Interviewer: Which surface of the bacterial arginine repressor does this 68-residue minibinder cover?

Designer: A largely hydrophobic stretch of beta sheet, with acidic residues around its rim. The binder lays its first helix across the sheet and pairs its first strand with the edge. Every structure and binding outcome here is a prediction, with no measured affinity behind it.

Interviewer: The target sequence is MTPDRRRTRERAILHIIGSRPVRSQIELVAALAREGISTTQTTLSRDFQRLGIVKRPGPGGPRYQRPGRDTTPPSPQRMLAATLSELALDIGPGNALFAIRTLSGCANAVAIALDEADLDGVLATVAGDDTILVLCRDAKTRSALVNELRSLAQL

The starting binder is RRRERLTPEEVRAFYEMIEIVESNSSFAGEVYFRAKLGGFRLRGRKSAEEAARELRRAFDRALEEARR

Modelled complex:
Amino acid sequence: MTPDRRRTRERAILHIIGSRPVRSQIELVAALAREGISTTQTTLSRDFQRLGIVKRPGPGGPRYQRPGRDTTPPSPQRMLAATLSELALDIGPGNALFAIRTLSGCANAVAIALDEADLDGVLATVAGDDTILVLCRDAKTRSALVNELRSLAQL
Amino acid sequence: RRRERLTPEEVRAFYEMIEIVESNSSFAGEVYFRAKLGGFRLRGRKSAEEAARELRRAFDRALEEARR
């Protein structure tokens, strides 16, 4: 019936999830009610689809976030962490060369994120279908980078 | 800024990388590659054979620069 009510609810949803962690639709219904907005979980599911709201990892566990809820565009380093966390299966050692294993067809996306992060000591990357080779300056740089990347990927 | 020298580790690791690219089935299709070798930058999306050729050419140039 009312585009103004939908728009008002949508703004409140974005405000609430942007200002504090919300981990369930039940929590969000309660939070909206405190602001004078009555709604249902079914309505919220439709709002989430329309607004692009998803649950994402964060401090204290997964919580609802809007696309671009972070008012700063993701830095290349943040994008790398997100991409590794989602797509990498393993990161393994070598001398000054190491490999990142990914899901089939996903190596290119991870390699782009690596390149955009412009990490010190990386001389080259080559991405196939499920493997990225990373050439480093030396074994010390490779070891440090492998440790950092495994931490970002939560491996 | 000019890279003064390539280390023996860089040289060995480069050729290991190329051997893997040329032989491993993960690289049988198109590969995405990017490199910063001796001040030279390159990137591409090509066959493993073409990527290896471009990377070797850039690496050879970097070796020649380091010897001067």
């Amino acid at each position: 019936m009312t585009p103004d009510r939908r728009r008002t609810r949508e703004r409140a949803i974005l405000h609430i999830i942007g200002s504090r962690p919300v981990r369930s639709q039940i929590e969000l219904v309660a939070a909206l009610a405190r602001e004078g907005i009555s709604t249902t979980q079914t309505t919220l599911s439709r709002d989430f689809q329309r607004l692009g709201i998803v649950k994402r990892p964060g401090p204290g566990g997964p919580r609802y976030q809007r696309p671009g809820r972070d008012t700063t565009p993701p830095s290349p380093q943040r994008m790398l962490a997100a991409t590794l966390s989602e797509l990498a299966l393993d990161i393994g050692p070598g001398n000054a060369l190491f490999a990142i294993r990914t899901l089939s067809g996903c190596a290119n996306a991870v390699a782009i994120a690596l390149d955009e992060a412009d990490l010190d000591g990386v001389l080259a990357t080559v991405a196939g279908d499920d493997t990225i080779l990373v050439l480093c300056r030396d074994a010390k740089t490779r070891s440090a980078l492998v440790n950092e990347l495994r931490s970002l990927a939560q491996l | 800024r000019r890279r003064e020298r390539l280390t023996p580790e860089e040289v060995r690791a480069f050729y290991e990388m190329i051997e893997i690219v040329e032989s491993n089935s993960s690289f049988a299709g198109e590969v995405y590659f990017r490199a910063k070798l001796g001040g030279f930058r390159l990137r591409g999306r090509k066959s493993a054979e073409e990527a290896a050729r471009e990377l070797r050419r850039a690496f050879d140039r970097a070796l020649e620069e380091a010897r001067r």

Each variant is compared with the baseline, the best design so far. What does p.Ala58Leu do?

Designer: Predicted binding is unchanged. Position 58 lies in the binder's second helix, where neither alanine nor leucine keeps steady contact with the target.

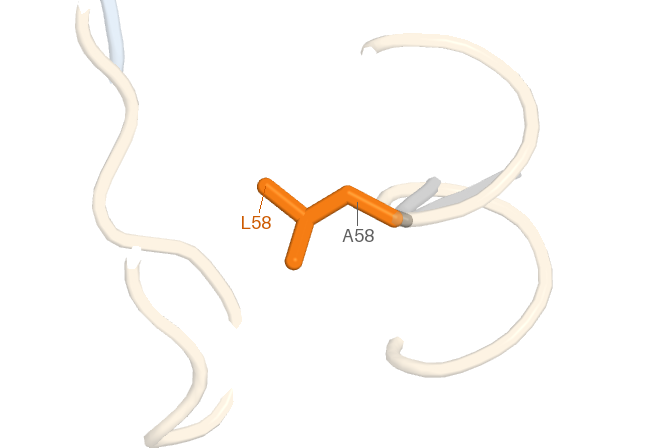
The p.Ala58Leu site, with no target residue near enough to draw; close-ups show old side chains gray, new ones orange and target residues blue. Throughout, dashed lines are the polar contacts of just the one model drawn; only those that persist from model to model count as bonds in the text.

Interviewer: And p.Phe33Met, in the binder's first strand?

Designer: It is expected to reduce affinity. Both side chains rest against the target's Val126, but flexible methionine probably covers it less well than a broad, rigid ring.

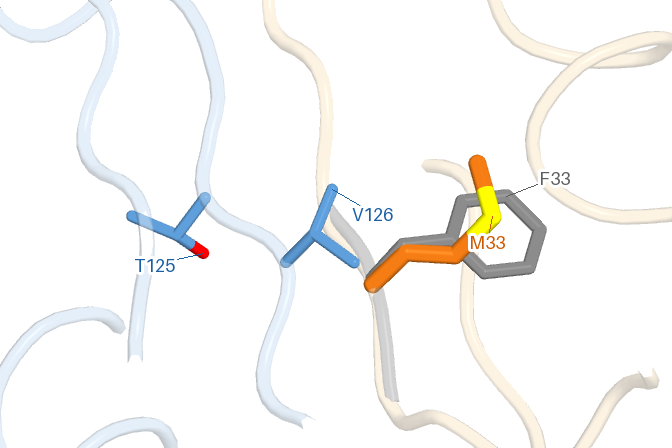
The p.Phe33Met mutation with target Thr125 and Val126.

Interviewer: What about p.Glu9Tyr, in the first helix?

Designer: The score is about level. Glutamate sits against the target's Asp138, a like charge. Tyrosine removes that pairing and also reaches target Asn95, Ala96 and Ala139, yet the wider contact brings no evident benefit.

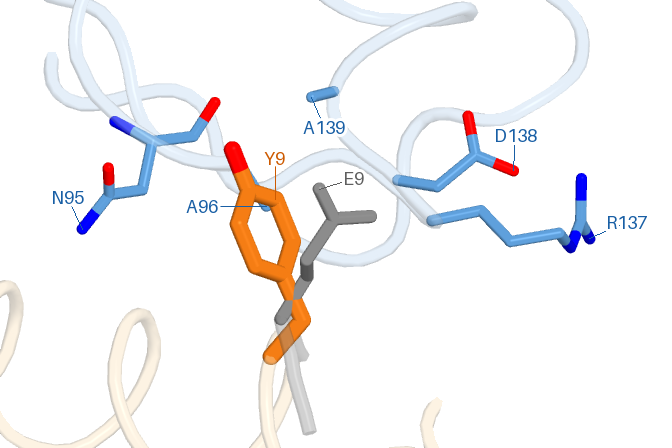
The p.Glu9Tyr mutation with target Asn95, Ala96, Asp138 and Ala139.

Interviewer: How does p.Lys36Asp fare, further along the first strand?

Designer: Predicted binding is improved, and this becomes the baseline. Lysine forms a salt bridge with the target's Asp118 and a backbone hydrogen bond with its Leu123. Aspartate keeps only the backbone bond, so the contacts do not explain the gain.

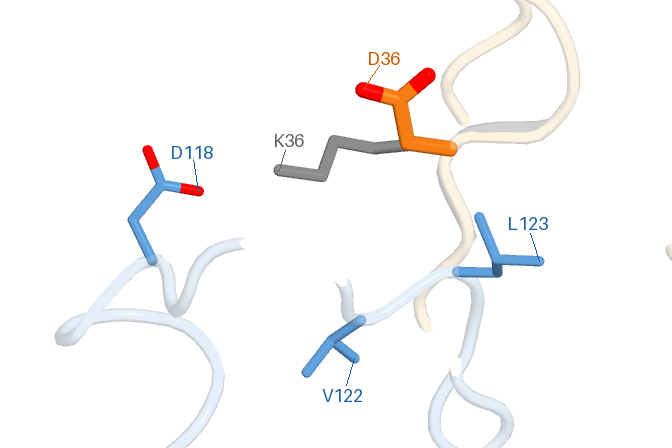
The p.Lys36Asp mutation with target Asp118, Val122 and Leu123.

Interviewer: What happens with p.Phe27Leu, in the loop before that strand?

Designer: It is far inferior by the score. Phenylalanine nestles among the target's Val126, Ala127, Gly128, Thr131 and Leu133. With leucine, the binder cannot be placed reliably, which suggests that the ring anchors this loop.

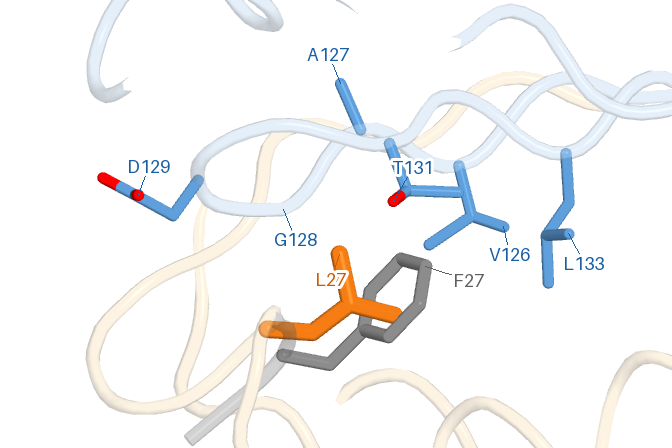
The p.Phe27Leu variant laid onto the earlier pose, with target Val126, Ala127, Gly128, Thr131 and Leu133.

Interviewer: Back at position 33, what of p.Phe33Val?

Designer: Predicted binding is reduced. Valine only grazes the target's Thr125 and Val126. Binder Met17 also loses target Ala124 and Val126, though binder Glu9 gains target Ala139 and binder Val31 gains target Ala127. Taken with the methionine result, this suggests the ring supports the surrounding packing.

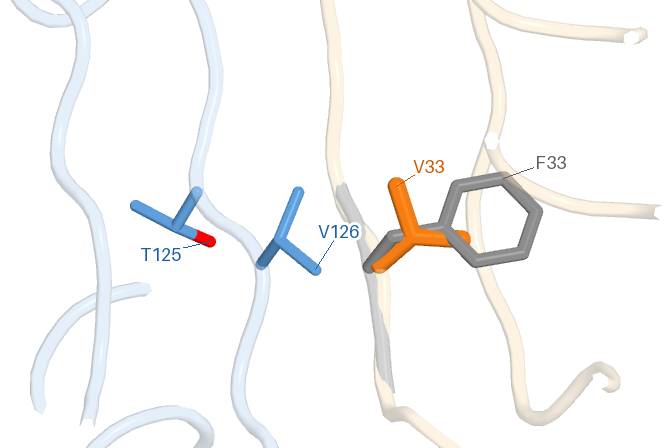
The p.Phe33Val mutation with target Thr125 and Val126.

Interviewer: What does p.Glu9Gln do?

Designer: It is expected to leave affinity much as it is. In the current baseline, glutamate merely brushes the target's Asn95, Ala96 and Ala139. Neutral glutamine is similarly loose beside target Ala96, Asp138 and Ala139.

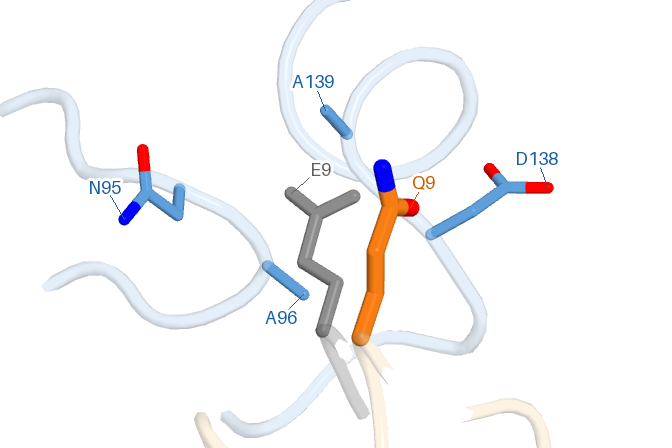
The p.Glu9Gln mutation with target Asn95, Ala96, Asp138 and Ala139.

Interviewer: And p.Glu9His?

Designer: Predicted binding is again unchanged. Histidine gives up even those light touches for no lasting target contact. With three different replacements tolerated, position 9 appears peripheral, and glutamate stays.

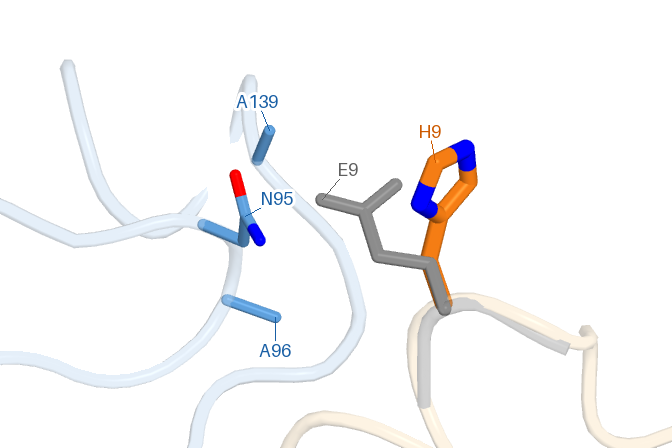
The p.Glu9His mutation with target Asn95, Ala96 and Ala139.

Interviewer: How about p.Phe14Trp, in the same helix?

Designer: This is expected to reduce affinity sharply. Phenylalanine lies on the target's Leu135, and tryptophan adds target Ala124. However, binder Ser26 loses its hydrogen bonds to the backbone of target Asp130 and Thr131. The larger ring may shift the binder enough to disturb that loop.

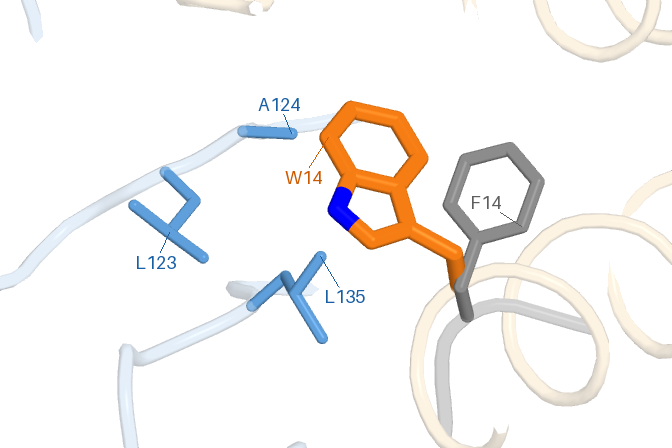
The p.Phe14Trp mutation with target Leu123, Ala124 and Leu135.

Interviewer: What comes of p.Val31Leu, in the first strand?

Designer: The variant is inferior by the score. Leucine touches the target's Val126 just as valine does, but binder Ser26 loses the same two hydrogen bonds. Compact, beta-branched valine suits a strand and may seat the neighboring loop better.

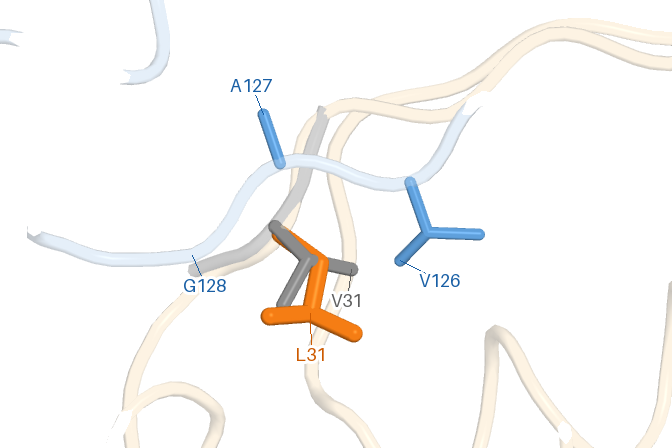
The p.Val31Leu mutation with target Val126, Ala127 and Gly128.

Interviewer: And changing that serine itself, with p.Ser26Arg?

Designer: Predicted binding falls. Serine hydrogen-bonds to the backbone of target Asp129, Asp130 and Thr131, and to the Asp130 side chain. Arginine trades that network for a salt bridge with Asp130 and contact with Thr131, while approaching the target's positive Arg101. Binder Val31 and Tyr32 gain target Ala127 and Asn108, respectively, but that apparently cannot replace a small hydroxyl fitted into the turn.

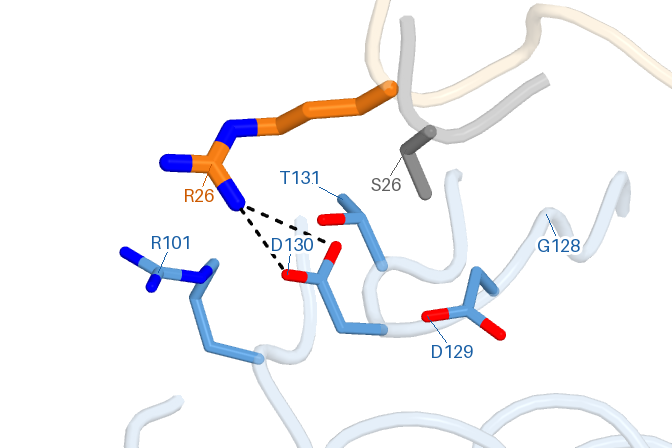
The p.Ser26Arg mutation with target Arg101, Asp129, Asp130 and Thr131.

Interviewer: What is the effect of p.Ala35Val, in the first strand?

Designer: A large loss of affinity is expected. Alanine sits snugly on the target's Ala124, whereas valine makes only glancing contact with it and Leu123. Binder Met17 loses Ala124 too. There is probably room for just a methyl group, so branching props the surfaces apart.

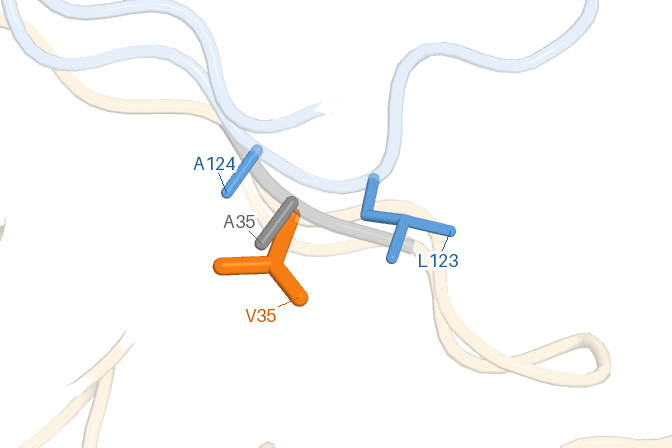
The p.Ala35Val mutation with target Leu123 and Ala124.

Interviewer: What about p.Phe27Val?

Designer: Predicted binding is greatly reduced. As with leucine, no dependable binding arrangement emerges. Neither smaller aliphatic side chain seems able to fill the ring's place between the target's Val126 and Leu133.

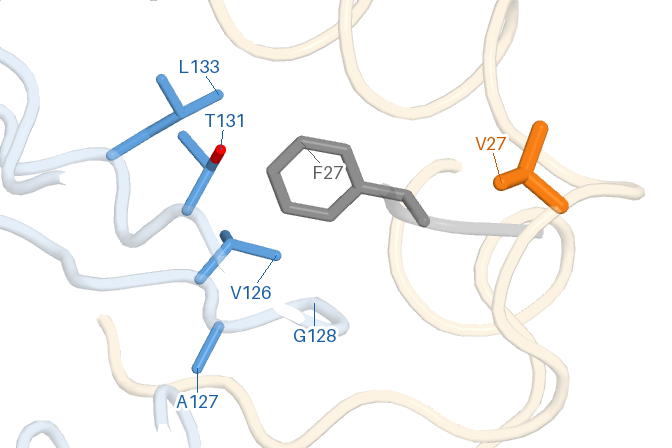
The p.Phe27Val variant laid onto the earlier pose, with target Val126, Ala127, Gly128, Thr131 and Leu133.

Interviewer: And p.Phe14Leu?

Designer: By the score, it is much inferior. Leucine retains the contact with target Leu135, and binder Met17 even gains target Val134, so the contacts alone give no explanation. Since both larger and smaller side chains lose heavily, the site probably depends on phenylalanine's particular shape.

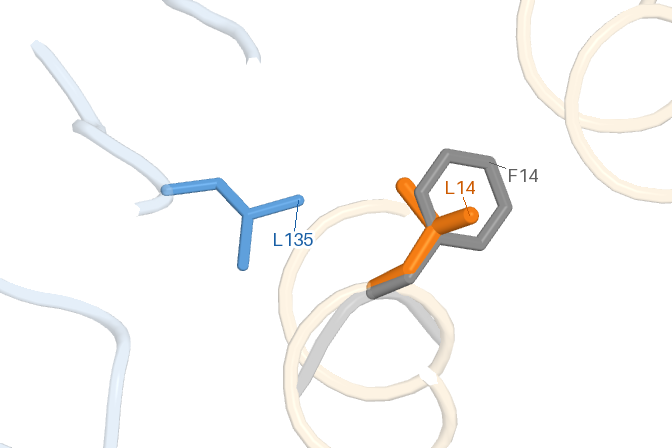
The p.Phe14Leu mutation with target Leu135.

Interviewer: How does p.Glu10Leu do, one helical turn earlier?

Designer: It is expected to enhance affinity, and it joins Asp36 in the baseline. Glutamate leans on the target's Arg137, while leucine settles onto target Leu123 and Leu135. Binder Glu4 also picks up Leu123. The likely benefit is a nonpolar side chain covering two target leucines and extending the hydrophobic interface.

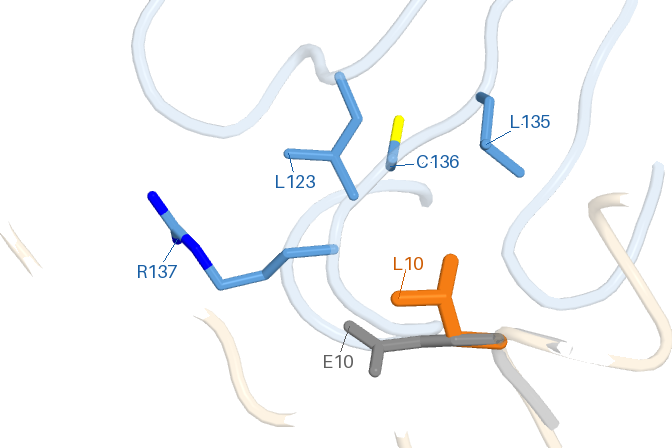
The p.Glu10Leu mutation with target Leu123, Leu135 and Arg137.

Interviewer: What does p.Phe40Val do, in the second strand?

Designer: Predicted binding stays about the same. Neither side chain holds a contact with the target. Elsewhere, binder Tyr32 gains target Asp115 and binder Met17 loses target Leu135, with no apparent net effect.

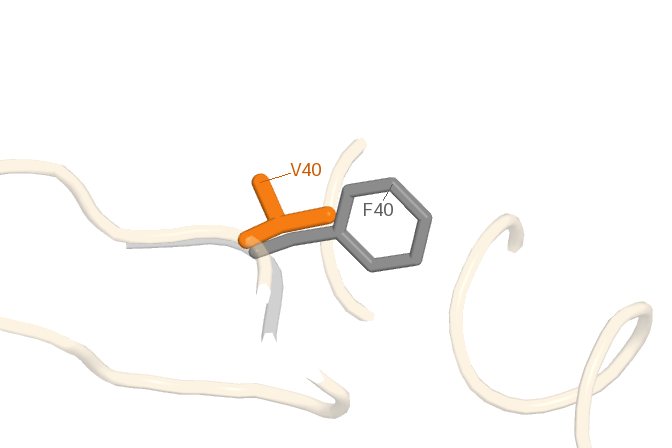
The p.Phe40Val site, with the old binder laid onto the new pose and no target residue near enough to draw.

Interviewer: And p.Glu30Tyr, just before the first strand?

Designer: The score hardly moves, so the baseline stands. Glutamate and tyrosine both skim the target's Ala127, and binder Tyr32 gains target Asp115. The new ring seems to find little to cover.

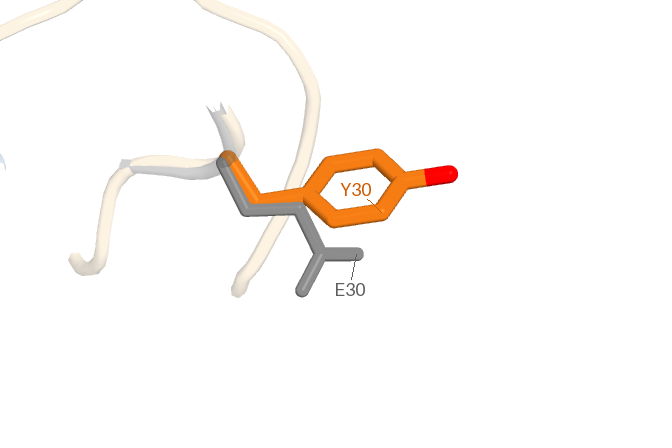
The p.Glu30Tyr site, with no target residue near enough to draw.

Interviewer: Which design comes out best overall?

Designer: The one carrying p.Glu10Leu/p.Lys36Asp. It is far superior to the start by the score, and its interface is predicted with confidence.

Its sequence is RRRERLTPELVRAFYEMIEIVESNSSFAGEVYFRADLGGFRLRGRKSAEEAARELRRAFDRALEEARR

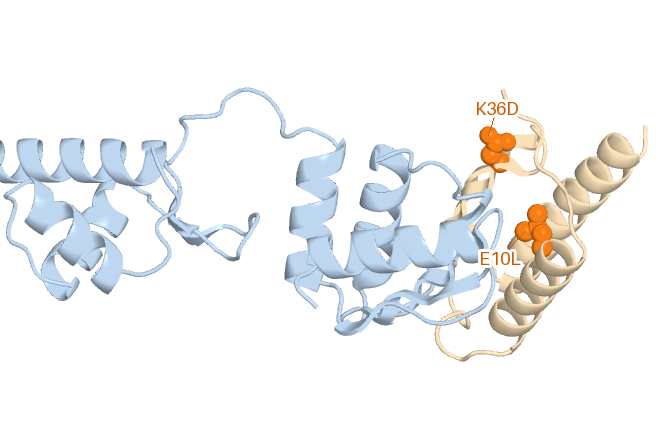
The final complex, with the target pale blue, the binder pale orange and the side chains of p.Glu10Leu/p.Lys36Asp as orange spheres.

Interviewer: So what does this target want from a binder?

Designer: The predictions favor closely fitted nonpolar cover over the target's Leu123, Ala124, Val126, Leu133 and Leu135. On the binder, that means leucine at 10, phenylalanine at 14, 27 and 33, valine at 31 and little alanine at 35. Binder Met17, Ile20 and Val21 complete the patch, although no variant tests them.

Around it, the modelled binder pairs its backbone at 32, 34 and 36 with target Ala127, Thr125 and Leu123, and Ser26 hydrogen-bonds into the acidic turn. Aspartate is preferred to lysine at 36, for reasons that remain unclear, while binder positions 9, 30, 40 and 58 tolerate the replacements tried.

The predictions argue against replacing the three interface phenylalanines, adding bulk at 31 or 35, or trading the serine's hydrogen bonds for a salt bridge. Extra contacts alone are no promise of better predicted binding.